The target was a dCTP deaminase domain-containing protein from uncultured Duncaniella sp.

Target sequence: MDEFKIIDFGAKQLPVRMHDEDAGLDIFAPYDFTVRPHRCVVVELGFGVLLPPGYQASTKPRGSRGTKGLIPVDNPIDSNYRGVAHAVMWNVSENSITVREGERFCQLVVTPCVLGDWPVIKPTDAPESDRGTDGYGSTD

Starting minibinder, 66 residues: SKELKEGLEEALKALSDFVQPEFYKMARRNFKKLTPEDQKQQIQHYLKLAEIMDKIEKEADKLYGN

This is the structural model for those sequences.
Amino acid sequence: MDEFKIIDFGAKQLPVRMHDEDAGLDIFAPYDFTVRPHRCVVVELGFGVLLPPGYQASTKPRGSRGTKGLIPVDNPIDSNYRGVAHAVMWNVSENSITVREGERFCQLVVTPCVLGDWPVIKPTDAPESDRGTDGYGSTD
Amino acid sequence: SKELKEGLEEALKALSDFVQPEFYKMARRNFKKLTPEDQKQQIQHYLKLAEIMDKIEKEADKLYGN
């Protein structure tokens, strides 16, 4: 059973993997929005994600086009979240930026995440590293 | 319920400086499609977003405003 699914809340355009090996799904603007310089906007995406435990989804910038100064705030979507996904967009430029409905403005990337409590150790209990071999041990 | 609807409106008020008018119509419509349990989760999500956004803009004000 494939447990990775898009939950459709009535989005006009659902996210799409444009190329087979792209890391993420392109996200389309559901309406026009404008972000003033150094401000943030929350965009209601109109879809949710269904993830198995041990996975998270987050919004990432789209690669080759740069950002024009508009970047998504990396805020993970946990595997137990069933609500509508949102993009939080931060304008780090000196100009207002408008995204038009239907324009691709970020991407959805799903990655594994390590769950559980992590034991705590002292520095003296950490294995030494060997800087000369880029190892996780002294004898690589 | 009335309490969940009131909770949503309070959360949307907290987001008011960070959203466009179209956001409200979609958020209210989509909220109705959730179970009551998921509606509680959605309200908490909106409140968390508002908190994060306030912190980000407060820091931006320190960097770019006087």

Every structure and binding outcome described here was predicted by computation rather than measured.

The first mutant carried the binder mutations V19M and F23D, which pushed predicted binding downward from the starting design, the initial baseline. In helix 2, F23 had rested against the target's V42, V43, E44 and H86. D23 instead hydrogen-bonded to target Y31 and the backbone of E44. Loop position 19 only grazed target V42 before and after, so the likelier cause was replacing a well-packed aromatic ring with a small, charged group.

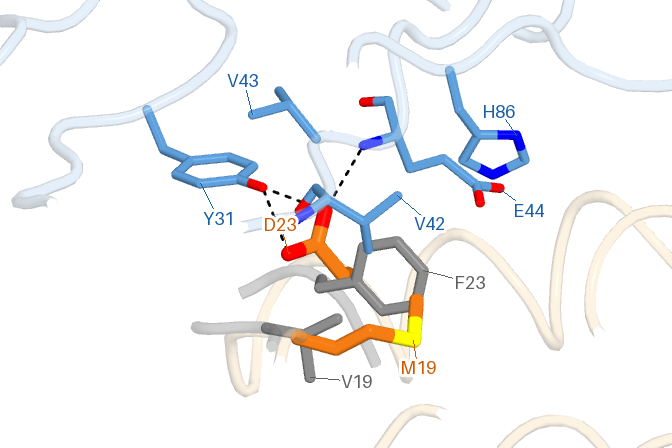
F23D and V19M near target Y31, V42, V43, E44 and H86, with old side chains in gray, new ones in orange and target residues in blue. In every panel, a dashed line is a polar contact in that particular model; the description keeps to bonds found in a majority of the models.

In the E57M and D61L mutant, the binder's modelled hold on the target was about the same, and the baseline stayed. Both helix 3 acids had formed salt bridges with target R39, and E57 had also hydrogen-bonded to the backbone of target C40. M57 lay against those two residues, L61 hardly reached R39, and binder M53 lost contact with target V41. Nonpolar packing may have made up for the lost polar bonds.

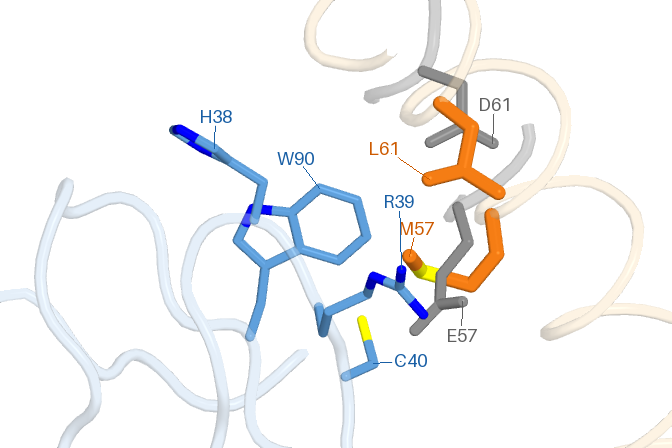
E57M and D61L beside target H38, R39, C40 and W90.

The F18M and I56L pair was neutral for predicted binding and was not kept. M18 preserved the loop's backbone-to-backbone hydrogen bond with target V42 and added contact with C40. Binder position 56 shifted from target C40 to W90, while binder E57 lost its salt bridge to R39. The gains and losses may have cancelled.

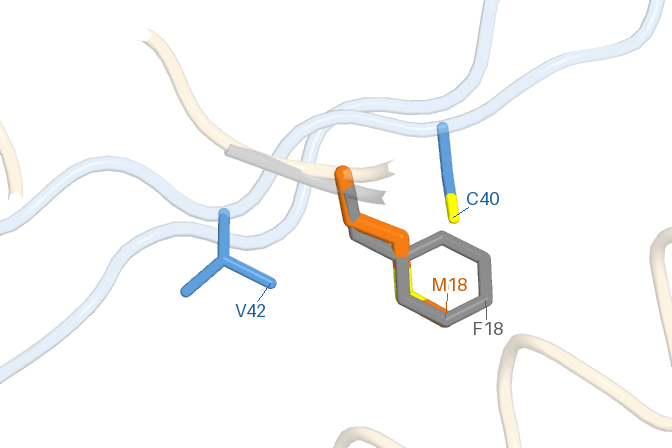
F18M beside target C40 and V42.

Basically, F18Y with L49I left predicted binding where it was, and the baseline stood. Y18 made the same backbone bond to target V42, and I49 added contact with V42 while remaining against target H86. Both mutations were conservative, which probably explains why they were tolerated.

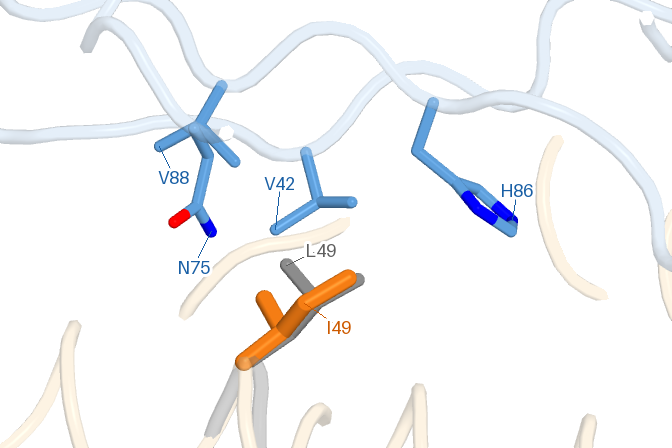
L49I among target V42, N75, H86 and V88.

In the F18L and H45W mutant, the computed hold was far weaker, and both mutations were dropped. In the baseline, F18 made its backbone bond to target V42, while H45 in helix 3 leaned on target Y81 and hydrogen-bonded to H86. The mutant could not be placed reliably on the target, so its contacts were unknown. Since position 18 had accepted methionine and tyrosine, a bulky tryptophan disrupting the histidine's site was the more plausible cause, although neither mutation was tested alone.

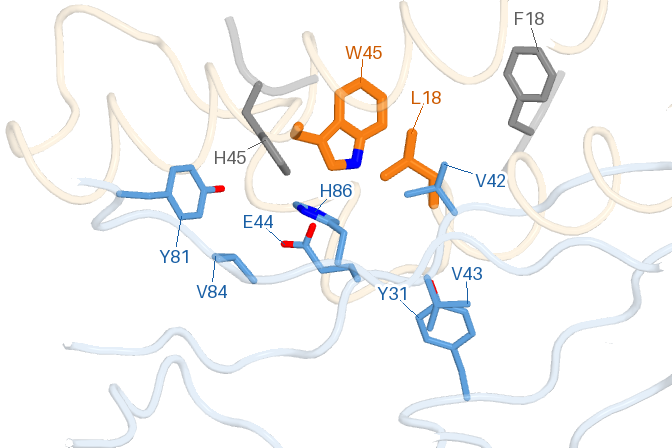
F18L and H45W laid onto the baseline's pose, near target residues including V42, Y81, V84 and H86.

The F18W and E22S mutations were neutral for modelled binding and were not carried forward. W18 retained the bond to target V42, as suits an interaction made by the main chain. S22 touched target Y31 as the glutamate had, and binder M53 lost its contact with target V41.

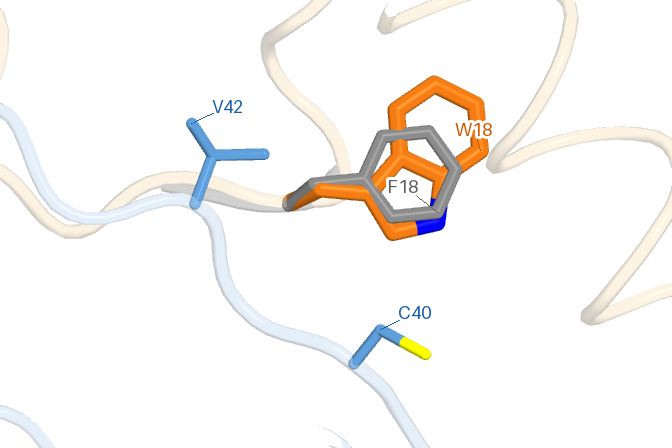
F18W beside target C40 and V42.

E6K moved predicted binding essentially nowhere, leaving the baseline in place. Neither glutamate nor lysine at this helix 1 position made lasting contact with the target, which probably explains why reversing the charge mattered so little.

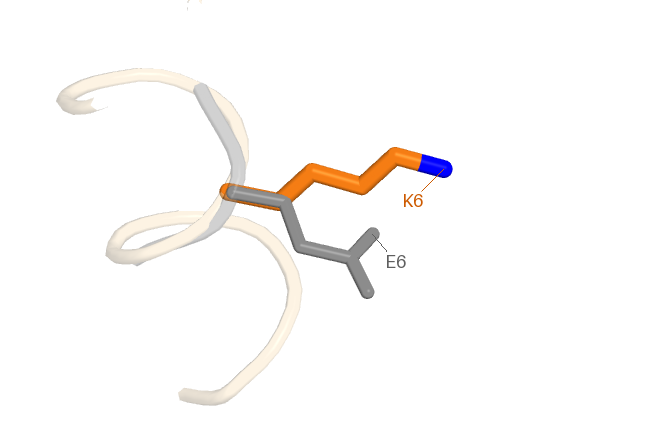
E6K, with no target residue close enough to be drawn.

With E22L and I56D, the binder's predicted hold was weaker, and the pair was set aside. Position 22 stayed against target Y31, while position 56 moved from target C40 to W90. Leucine had made that same move in a neutral mutant, so the aspartate's charge among nonpolar neighbours was a reasonable suspect. A cost from E22L could not be excluded.

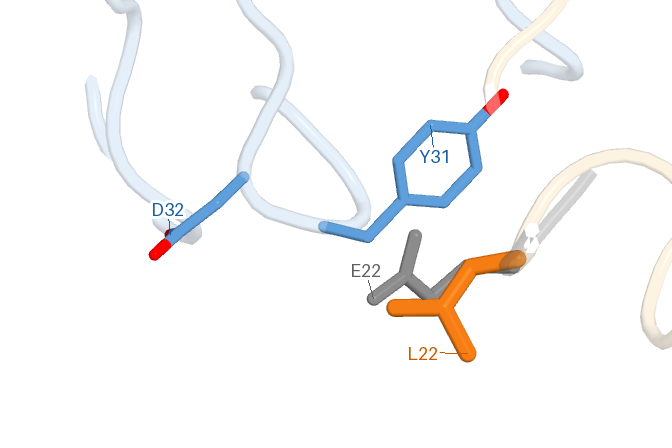
E22L beside target Y31 and D32.

The F18Y and Q20M pair helped predicted binding and became the new baseline. Q20 had lain against target F33 and hydrogen-bonded to the backbone of T34. M20 gave up that bond and packed against both Y31 and F33 of the target, aromatic rings that suit a flexible, nonpolar side chain. Y18 kept the backbone bond to target V42, and binder M53 lost contact with V41. F18Y had already appeared in a neutral mutant, which pointed toward Q20M without isolating it.

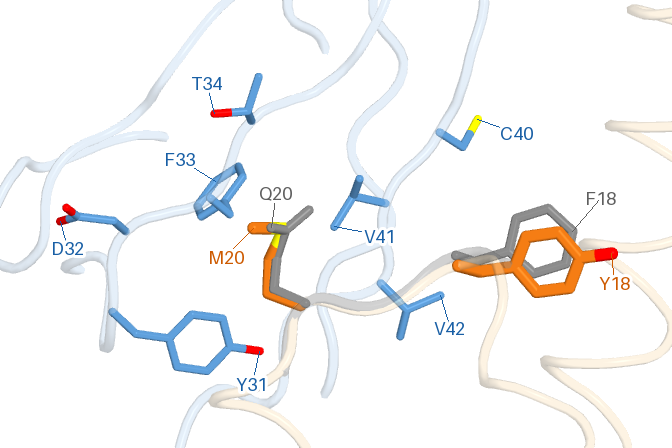
Q20M and F18Y near target residues including Y31, F33, T34, C40 and V42.

Together, F23N and A60Q pushed computed binding downward, and neither was kept. N23 hydrogen-bonded to target Y31 but gave up the phenylalanine's packing against V42, V43, E44 and H86. Where A60 had only brushed target H38 and R39, Q60 settled against H38 and W90, and binder E57 gained a hydrogen bond to the backbone of target C40. As with F23D, losing the ring appeared to outweigh the new contacts.

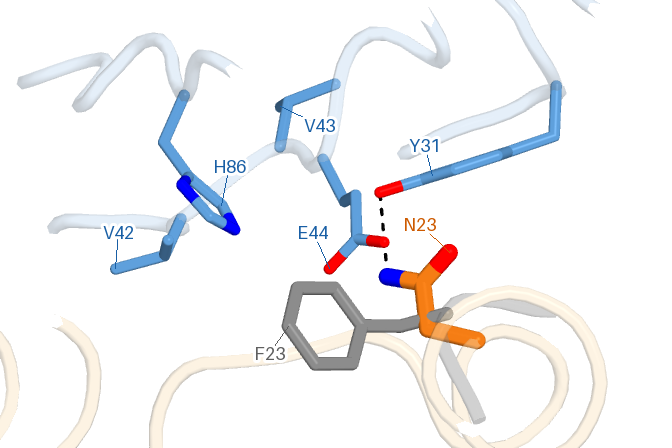
F23N near target Y31, V42, V43, E44 and H86.

In the A60D and Y64R mutant, the modelled hold was stronger, and both mutations joined the baseline. D60 reached target H38 and W90, packing against and hydrogen-bonding to both, whereas alanine had made only glancing contact. Those rings carry NH groups that can donate to a carboxylate, a plausible source of the gain. R64 stayed against target H38 as the tyrosine had, though it brought a positive charge close to target R39. Binder Y18 also gained contact with target C40, and binder I56 with target V73 and W90. The two mutations' contributions could not be separated.

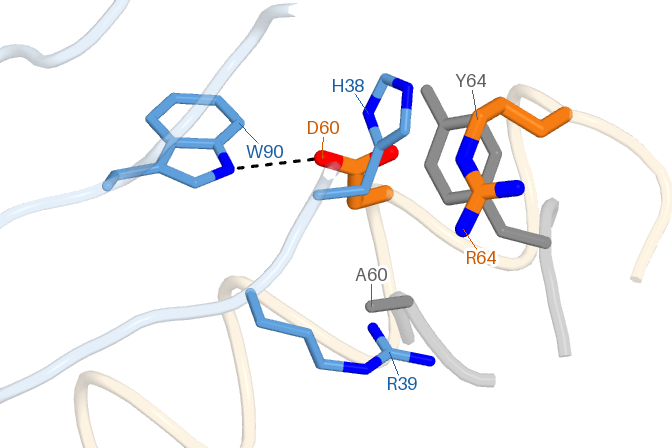
A60D and Y64R beside target H38, R39 and W90.

The E6K mutation, repeated on this baseline, was neutral for predicted binding and was again left out. Position 6 still had no stable contact with the target with either side chain.

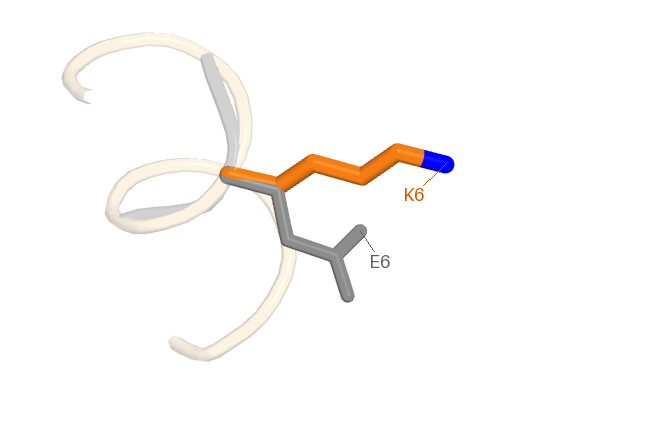
E6K, with no target residue within drawing range.

Basically, K32E did not shift computed binding, so the baseline remained. Although helix 2 formed part of the interface, this position did not consistently touch the target as either lysine or glutamate.

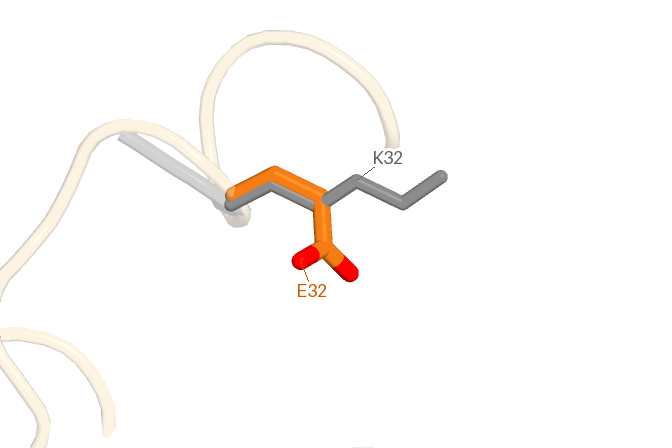
K32E, with no target residue near enough to show.

In the K5E mutant, the expected hold was about unchanged, and the baseline was retained. Like its neighbour in helix 1, position 5 made no persistent target contact before or after the charge reversal.

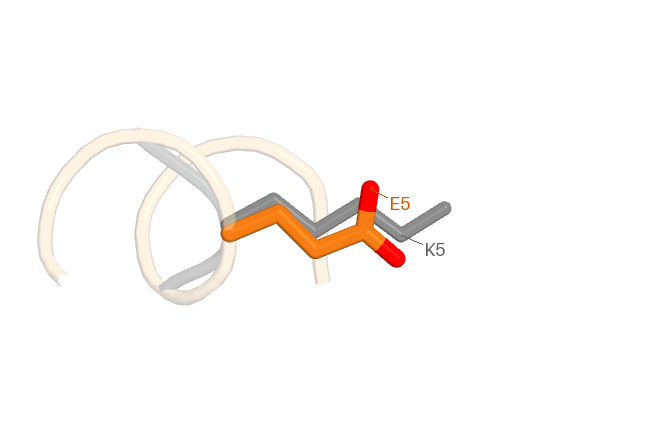
K5E, with no target residue close enough to appear.

The I56M and R64Q pair hurt predicted binding and was discarded. M56 touched target C40, V73 and W90, just as isoleucine had, and Q64 stayed against target H38 while removing the like charge near R39. Elsewhere, however, binder D60 lost its hydrogen bond to target W90, and binder Y18 lost contact with target C40. These indirect losses may have caused the decline, but could not be assigned to either mutation.

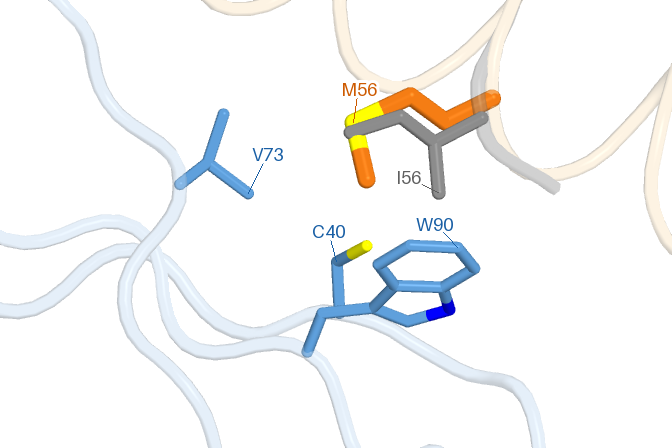
I56M among target C40, V73 and W90.

M53A pushed predicted binding upward and was added to the baseline. The helix 3 methionine had packed against target C40, V42 and V88, whereas alanine only skimmed C40 and V42. Around it, binder L15 and L49 gained contact with target V42, and binder E57 with target C40, although binder Y18 lost its C40 contact. Removing a long side chain probably let the surrounding residues sit closer to this target strand.

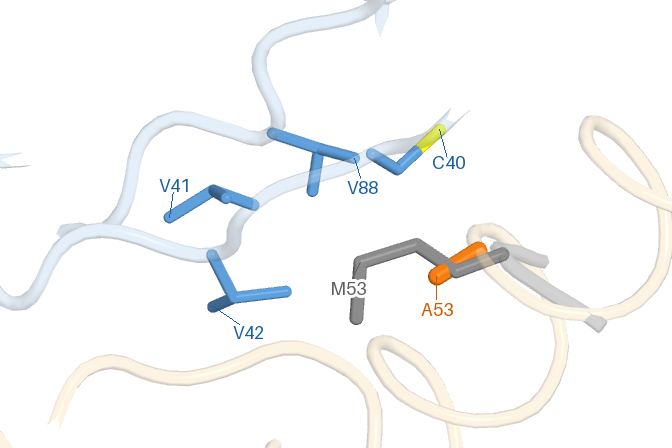
M53A beside target C40, V41, V42 and V88.

This last baseline was the best design overall. It carried F18Y, Q20M, M53A, A60D and Y64R, had a confidently modelled interface, and was predicted to bind far better than the starting design.

Final sequence: SKELKEGLEEALKALSDYVMPEFYKMARRNFKKLTPEDQKQQIQHYLKLAEIADKIEKEDDKLRGN

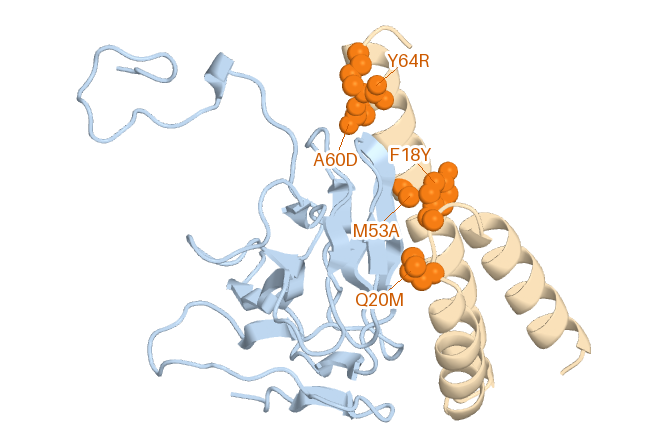
The whole final complex, with the target in pale blue, the binder in pale orange and side chains that differ from the start as orange spheres.

Overall, the predictions favored a binder fitted closely around the target strand containing V42. Binder position 18 supplied a backbone hydrogen bond there and accepted aromatic residues or methionine. Phenylalanine at 23 covered target V42 to E44 and H86, and a small alanine at 53 did better than methionine. The favored combinations also placed methionine at 20 against target Y31 and F33, isoleucine at 56 against target C40, V73 and W90, and a hydrogen-bonding aspartate at 60 against target H38 and W90, with arginine at 64 alongside. Binder N30 and Y46 hydrogen-bonded to target E44, and binder Q41 and Q42 to the target loop around Y81, but these were never varied.

The predictions disfavored mutants with a small polar residue at binder position 23, aspartate or methionine at 56, and above all the one with tryptophan in place of H45, though each of these came with a second mutation. Charge reversals away from the interface, at binder positions 5, 6 and 32, offered no predicted benefit.